The starting design was an 85-residue minibinder set against the sheet and adjoining helices of a PqqD family protein from Xanthomonadaceae.

Target sequence: MTVTTQSVTLASKVVASDDVLMQAVGDEVVLLDLASERYFGLDPVGTRIWELLPEREDLAAIHLALCDEFAAEPSRIEQDLLSLVQTLSEAGLVKVA

Starting design: SMRAKLEARLMEIIQEFLKILAKPDNKKEKRRLRKVVEEFLAEVEAMGEYPDIAEFLRRLIRTLEKPIEPINDELGREGGGALNQ

Predicted complex (target, then binder):
Amino acid sequence: MTVTTQSVTLASKVVASDDVLMQAVGDEVVLLDLASERYFGLDPVGTRIWELLPEREDLAAIHLALCDEFAAEPSRIEQDLLSLVQTLSEAGLVKVA
Amino acid sequence: SMRAKLEARLMEIIQEFLKILAKPDNKKEKRRLRKVVEEFLAEVEAMGEYPDIAEFLRRLIRTLEKPIEPINDELGREGGGALNQ
């Protein structure tokens, strides 16, 4: 099977995969992926990104929201956002358009 | 209908599953839930008409037996969970 390397960019639109369920626990979440029979924990940063996915049209909008919420450099926030989304995509938890 | 009743019970189990998996120190609750799911699976298998629901319940049992997989910001872990700079 050929592994495709799709570029995740700020223009990307990202939605949760169809069968992924979520439960909040404090400032973290647990994700249940019924298709892969796995479940995952996100830390507070990943949790905030997950919460923003349905609220914003693309990663650029999410990046702007994160810059308003966190004091880190915008370029660092972008790097972390894109890396996390790529990890979520590789785990099958999101779909990237 | 019978399918609707089974699906409603399945959704209740999924919600309890998520709440239990998210709790620290959840061994007793996981053991109880596994037994509930196994009993429901036996009921569904005895009906013989809902193989998709039976397979879903088998997936839940296998998922319950696995450890949680952390997905963390790689750089943030060194900084105690904050966004990296």
């Amino acid at each position: 099977m050929t592994v495709t390397t799709q570029s995740v960019t700020l223009a990307s639109k990202v939605v949760a995969s169809d069968d992924v369920l979520m439960q909040a626990v404090g400032d973290e979440v647990v994700l249940l992926d019924l298709a892969s029979e796995r479940y995952f924990g996100l830390d507070p940063v990943g949790t905030r990104i997950w919460e923003l996915l349905p609220e914003r049209e693309d990663l650029a909008a999410i990046h702007l929201a994160l810059c308003d919420e966190f004091a880190a450099e915008p370029s660092r926030i972008e790097q972390d956002l894109l890396s996390l989304v790529q990890t979520l995509s590789e785990a099958g938890l999101v779909k990237v358009a | 209908s019978m399918r609707a009743k089974l699906e409603a019970r399945l959704m209740e189990i999924i919600q309890e599953f998520l709440k239990i998996l998210a709790k620290p120190d959840n061994k007793k609750e996981k053991r109880r839930l596994r037994k509930v799911v196994e009993e429901f699976l036996a009921e569904v298998e005895a009906m013989g008409e809902y193989p998709d629901i039976a397979e879903f319940l088998r997936r839940l049992i296998r998922t319950l037996e696995k450890p949680i997989e952390p997905i963390n910001d790689e750089l943030g872990r060194e900084g105690g969970g904050a966004l990296n700079q």

Nothing was tested at the bench: all structures and effects on binding were computed.

The binder's first helix lay over target Leu21, Leu32 and Tyr39, and its third helix faced target Leu34 and Glu37. A loop carrying binder Ile68 led into a short strand, where binder Glu69 and Ile71 paired with the target backbone at Tyr39 and Gly41. The rest of the chain passed target Asp43 and Asp80 on its way to Phe70.

Tyrosine in place of Ile71 was predicted to be very harmful to binding. The isoleucine had nestled among target Phe40, Leu42 and Leu88, whereas the mutant could not be placed reliably. A large ring with a polar tip probably did not fit this hydrophobic pocket.

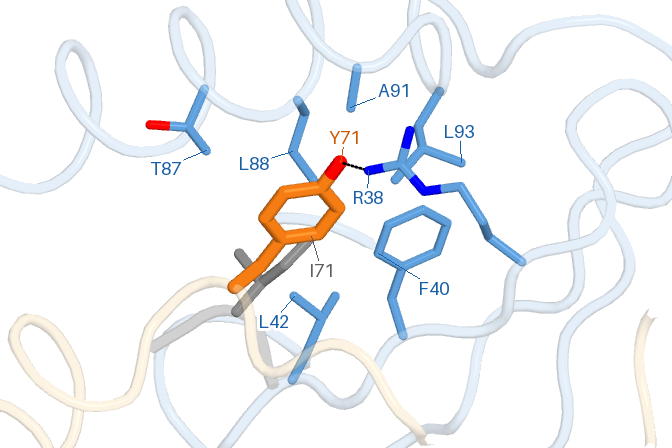
Tyrosine (orange) in place of binder Ile71 (gray), with target residues including Phe40, Leu42 and Leu88 in blue. Here and below, any dashes link polar atoms that lie close in one sampled model; the text follows the consensus of the predictions, so the two can differ.

The mutant with phenylalanine in place of Thr63 and valine in place of Ile68 was modelled as a far weaker binder. Thr63 had hydrogen-bonded to the backbone of target Glu37, and Ile68 had covered target Tyr39, Phe40 and Gly41. No dependable pose emerged; crowding by the ring or the shorter reach of valine could have been responsible.

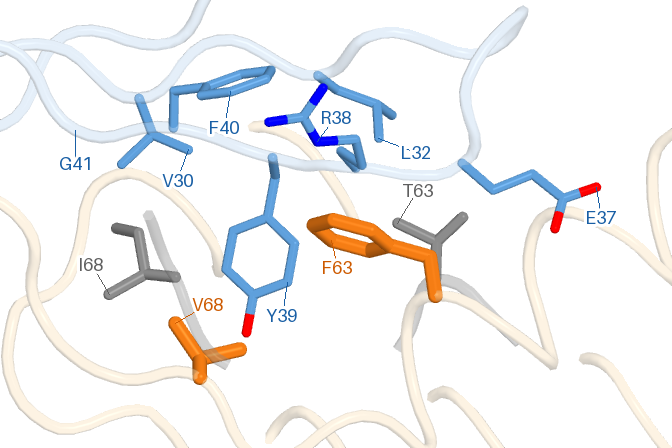
Phenylalanine at 63 and valine at 68, laid onto the earlier pose beside target Glu37, Tyr39 and Phe40.

Glutamate in place of Ile68, with arginine in place of Asn84, weakened the predicted interaction. Asn84 had held no lasting contact, and the mutant's position was uncertain. Putting a charge where isoleucine had met the target's aromatic residues was a plausible cost, though the substitutions were not separated.

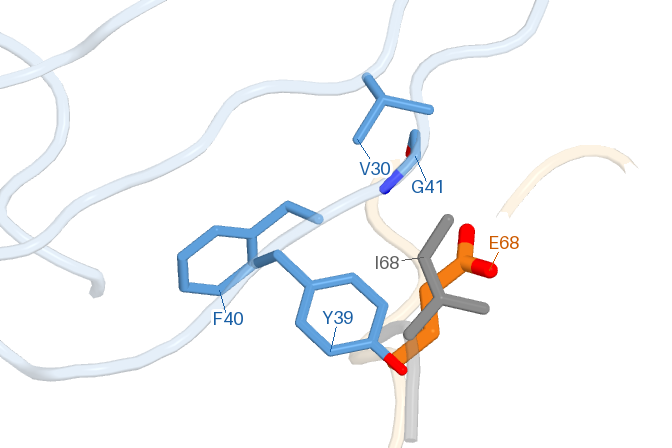
Glutamate in place of Ile68, near target Val30, Tyr39, Phe40 and Gly41.

Methionine in place of Ile68 and glutamate in place of Leu75 made the binder inferior in computed binding. Met68 kept the backbone hydrogen bond to target Tyr39 but no longer rested on Gly41, while Glu75 gave up leucine's faint contact with target Arg76 and Asp80. Either loss may have mattered. The start remained the working design.

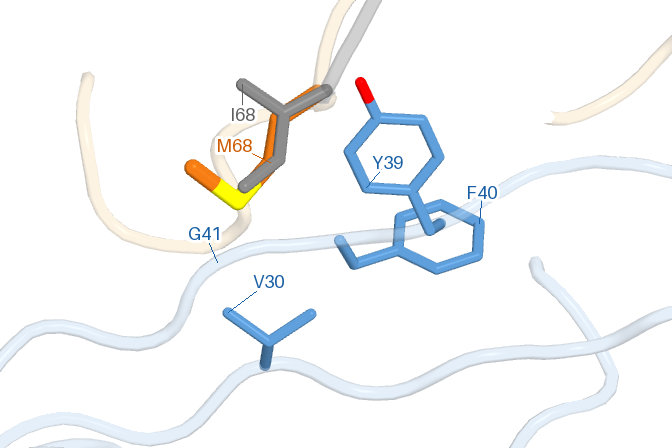
Methionine in place of Ile68, near target Tyr39, Phe40 and Gly41.

With lysine in place of Arg59 and serine in place of Asp73, predicted binding went up. Lys59 still leaned on target Glu37, without arginine's salt bridge or its hydrogen bonds to the target backbone. Ser73 removed a negative charge beside target Asp80, added a hydrogen bond to target Asp43 and touched Val45, chemistry that seemed better suited to this acidic patch. Binder Glu74 also gained a backbone hydrogen bond to target Asp80. Both substitutions were carried forward.

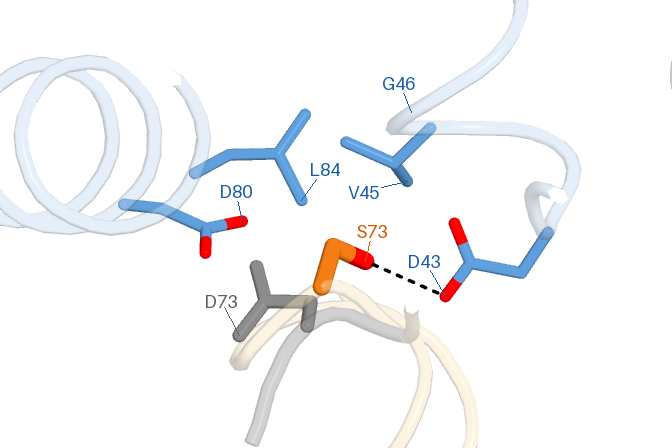
Serine in place of Asp73, among target Asp43, Val45 and Asp80.

Threonine in place of Phe56 was beneficial for modelled binding and joined the working design. The ring had pressed against target Leu34, which threonine only grazed, so the contacts did not explain the gain.

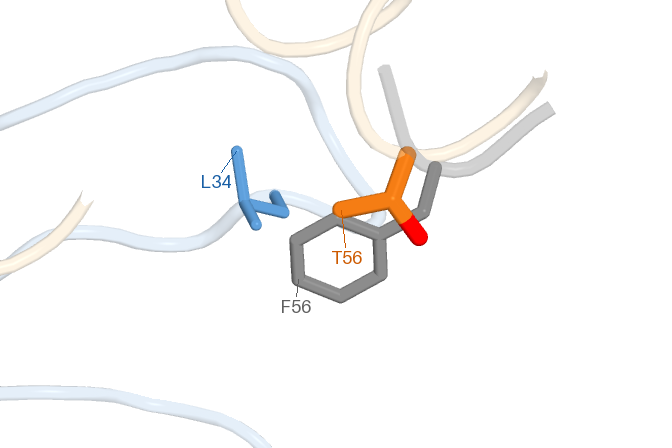
Threonine in place of Phe56, beside target Leu34.

The mutant with aspartate in place of Glu69 and glutamine in place of Glu74 was a weaker predicted binder than the working design. Asp69 preserved the strand pairing and the salt bridge to target Arg38, and Gln74 kept the backbone bond to target Asp80. Binder Ile71 lost touch with target Leu84, perhaps reflecting a small displacement of the strand, but the cause was unclear.

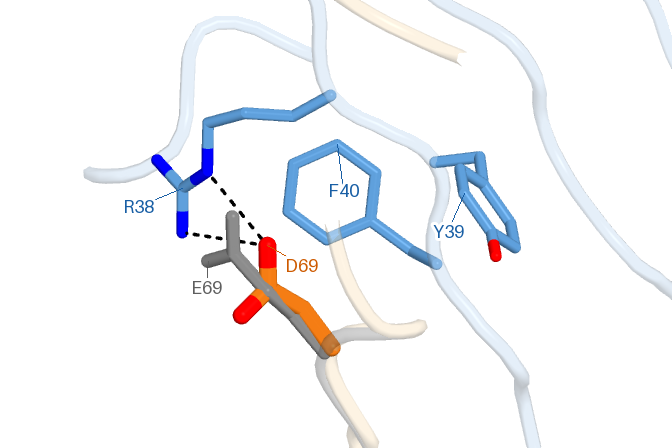
Aspartate in place of Glu69, with target Arg38, Tyr39 and Phe40.

Isoleucine in place of Leu60 strengthened the computed interaction and was kept. Both side chains met target Leu34. Elsewhere, binder Leu18 reached target Leu21, and binder Ile68 lost its backbone bond to target Tyr39. The different branching may have reseated the helices, although these mixed changes offered no firm explanation.

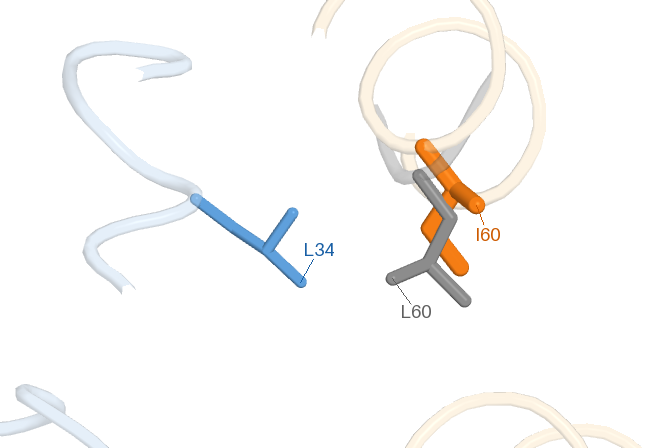
Isoleucine in place of Leu60, beside target Leu34.

Arginine in place of Glu78 left expected binding on par with the working design and was not adopted. A salt bridge with target Arg76 became a pairing of like charges. That this reversal was tolerated suggested the bridge contributed little.

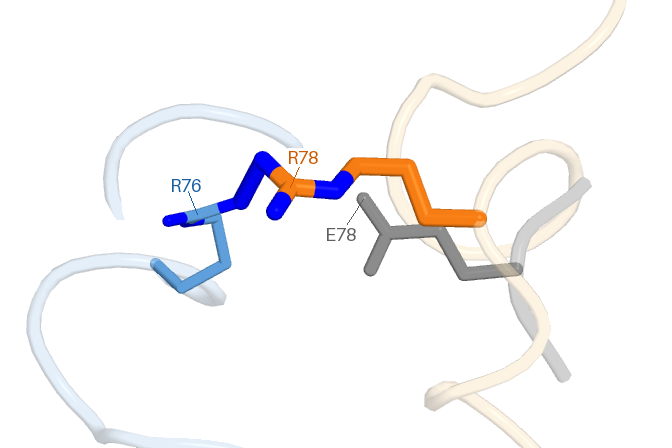
Arginine in place of Glu78, facing target Arg76.

With asparagine in place of Lys66 and glutamate in place of Pro67, predicted binding stayed about level. Asn66 reproduced lysine's hydrogen bonds to target Glu37 and Tyr39, and position 67 merely brushed that tyrosine either way, consistent with a loop that gripped much as before. The pair was set aside.

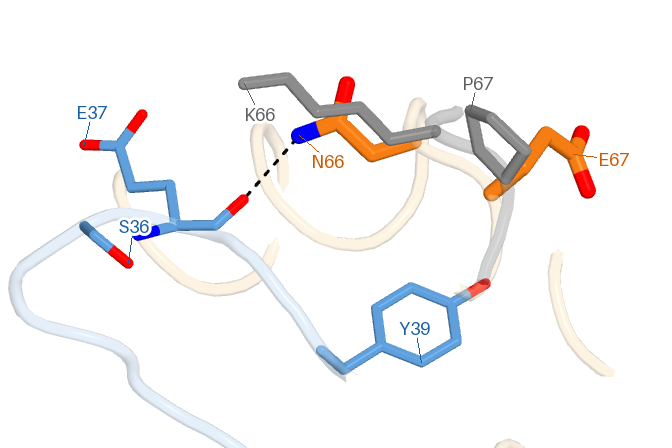
Asparagine at 66 and glutamate at 67, near target Ser36, Glu37 and Tyr39.

Isoleucine in place of Thr63, together with proline in place of Ile68, was harmful to modelled binding. Ile63 extended to target Leu32 and Leu34, while binder Ile60 lost its contact with the latter. Pro68 retained target Tyr39 but let go of Phe40 and Gly41. The new hydrophobic contacts apparently did not offset the losses.

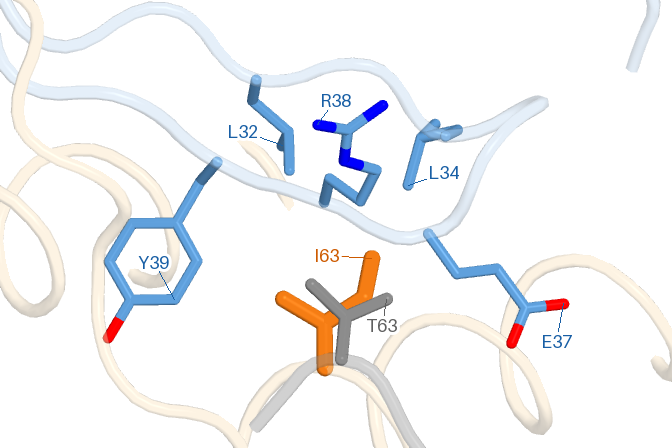
Isoleucine in place of Thr63, among target Leu32, Leu34, Glu37 and Tyr39.

The mutant with leucine in place of Phe17 and glutamate in place of Pro67 was a stronger predicted binder and became the working design. Leu17 sat on target Leu32 as the ring had, and Glu67 still only skimmed target Tyr39. Binder Ala22 gained target Val30, and binder Ile68 recovered its backbone bond to target Tyr39. A smaller side chain may have let the first helix settle, or removing proline may have eased the loop; neither was tested alone.

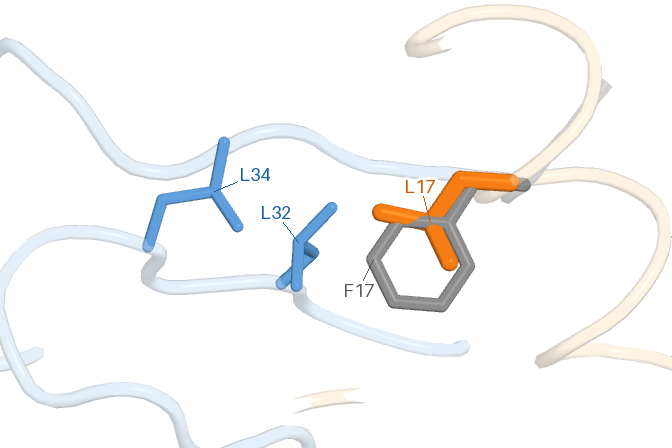
Leucine in place of Phe17, beside target Leu32 and Leu34.

Arginine in place of Lys59 left the computed interaction essentially unchanged, so lysine stayed. Arginine restored the salt bridge to target Glu37 and a hydrogen bond to the backbone of target Ala35, to no evident benefit. This pointed to Ser73 as the likelier source of the earlier paired gain.

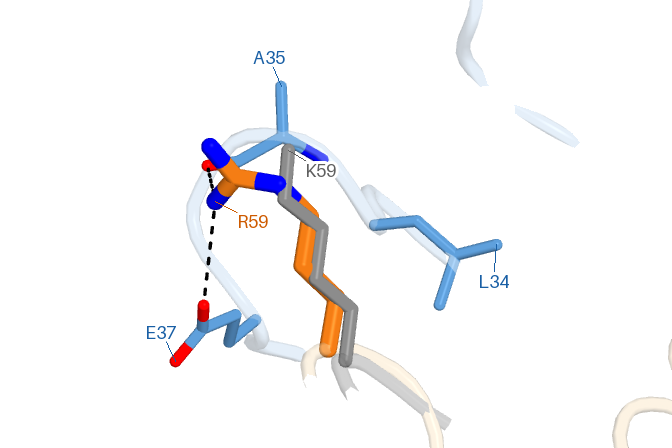
Arginine in place of Lys59, with target Leu34, Ala35 and Glu37.

Aspartate in place of Leu83 gave a mutant expected to bind about as well as the working design, and it was not retained. Leucine had lain against target Phe70, whereas aspartate found no stable partner. That hydrophobic contact therefore appeared dispensable.

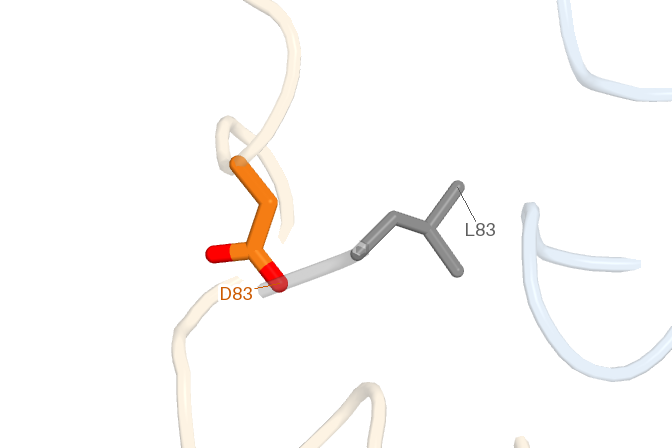
Aspartate in place of Leu83, with the old binder laid onto the new pose and no target residue near enough to draw.

With proline in place of Ile68, predicted binding went down. Proline, which has no amide hydrogen, lost the backbone bond to target Tyr39 as well as the packing against Phe40 and Gly41, and binder Thr63 slipped off the same tyrosine. Since the Ile60 mutant had improved without that bond, lost packing or altered loop shape seemed the likelier cause.

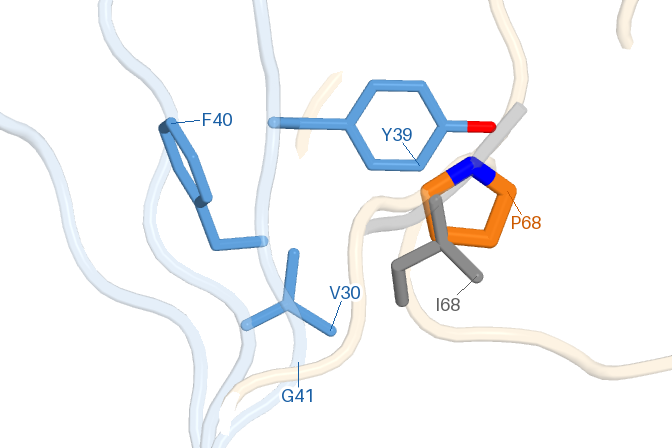
Proline in place of Ile68, near target Tyr39, Phe40 and Gly41.

Lysine in place of Leu83 was inconsequential for modelled binding and was left out. Where leucine had met only target Phe70, lysine lay along target Glu69, Phe70 and Ala71 and hydrogen-bonded to the target backbone at Cys67 and Glu69. Contacts so near the binder's end may have been too fleeting to matter.

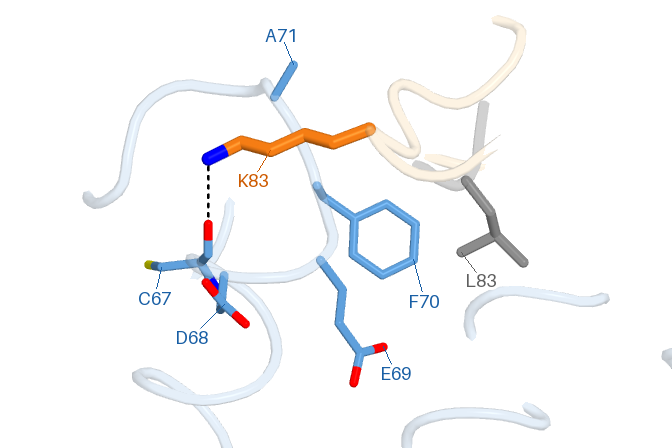
Lysine in place of Leu83, with the old binder laid onto the new pose beside target Cys67 through Ala71.

The mutant with valine in place of Glu67 and methionine in place of Ile71 was a much weaker predicted binder than the working design. Position 67 remained marginal to the interface, but Met71 kept none of isoleucine's hold on target Phe40, Leu42, Leu84 and Thr87, nor its backbone pairing with Gly41. The binder shifted, and its Lys30 lost a hydrogen bond to target Tyr39. Methionine was the more likely cause, though it was not isolated.

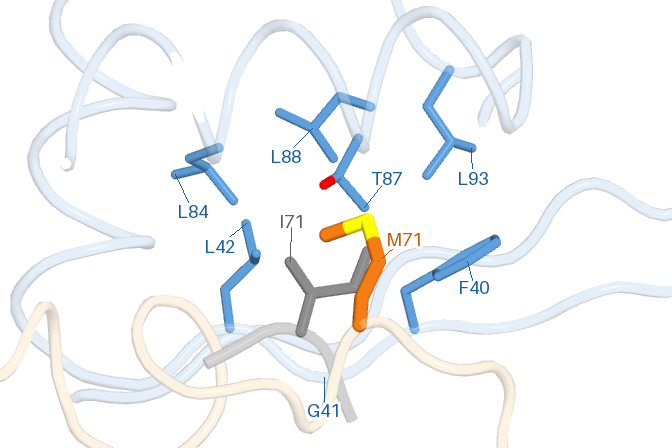
Methionine in place of Ile71, with target Phe40, Leu42, Leu84 and Thr87.

The best design overall carried Leu17, Thr56, Lys59, Ile60, Glu67 and Ser73. It ranked far above the start in predicted binding, with a confidently modelled interface.

Final design: SMRAKLEARLMEIIQELLKILAKPDNKKEKRRLRKVVEEFLAEVEAMGEYPDIAETLRKIIRTLEKEIEPINSELGREGGGALNQ

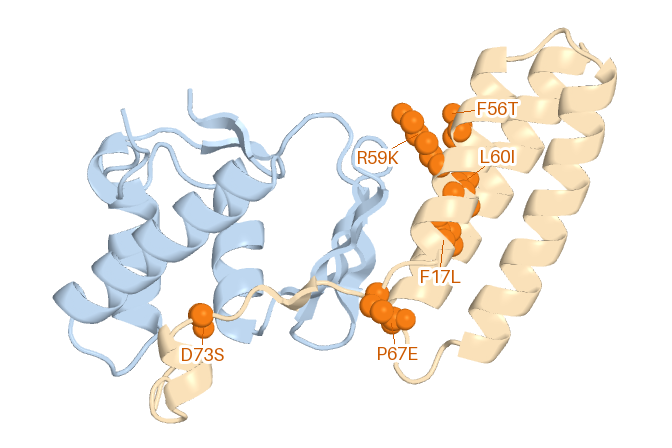
The final complex, with the target pale blue, the binder pale orange and side chains that differ from the start as orange spheres.

The predictions favored a binder that paired a short strand with target Tyr39 and Gly41 and supported it with isoleucine at binder positions 68 and 71. Every mutant that replaced either fared worse: tyrosine at 71 and proline at 68 on their own, and methionine at either site or valine or glutamate at 68 alongside other substitutions. Binder Glu69 and Glu74 were also better left as a pair.

Around that core, the predictions favored aliphatic side chains at binder positions 17 and 60 against target Leu32 and Leu34, threonine over phenylalanine at 56, and probably a small neutral hydrogen-bonding residue at 73, avoiding an acid between target Asp43 and Asp80. Salt bridges from binder positions 59 and 78 and added contacts from position 83 brought little predicted return.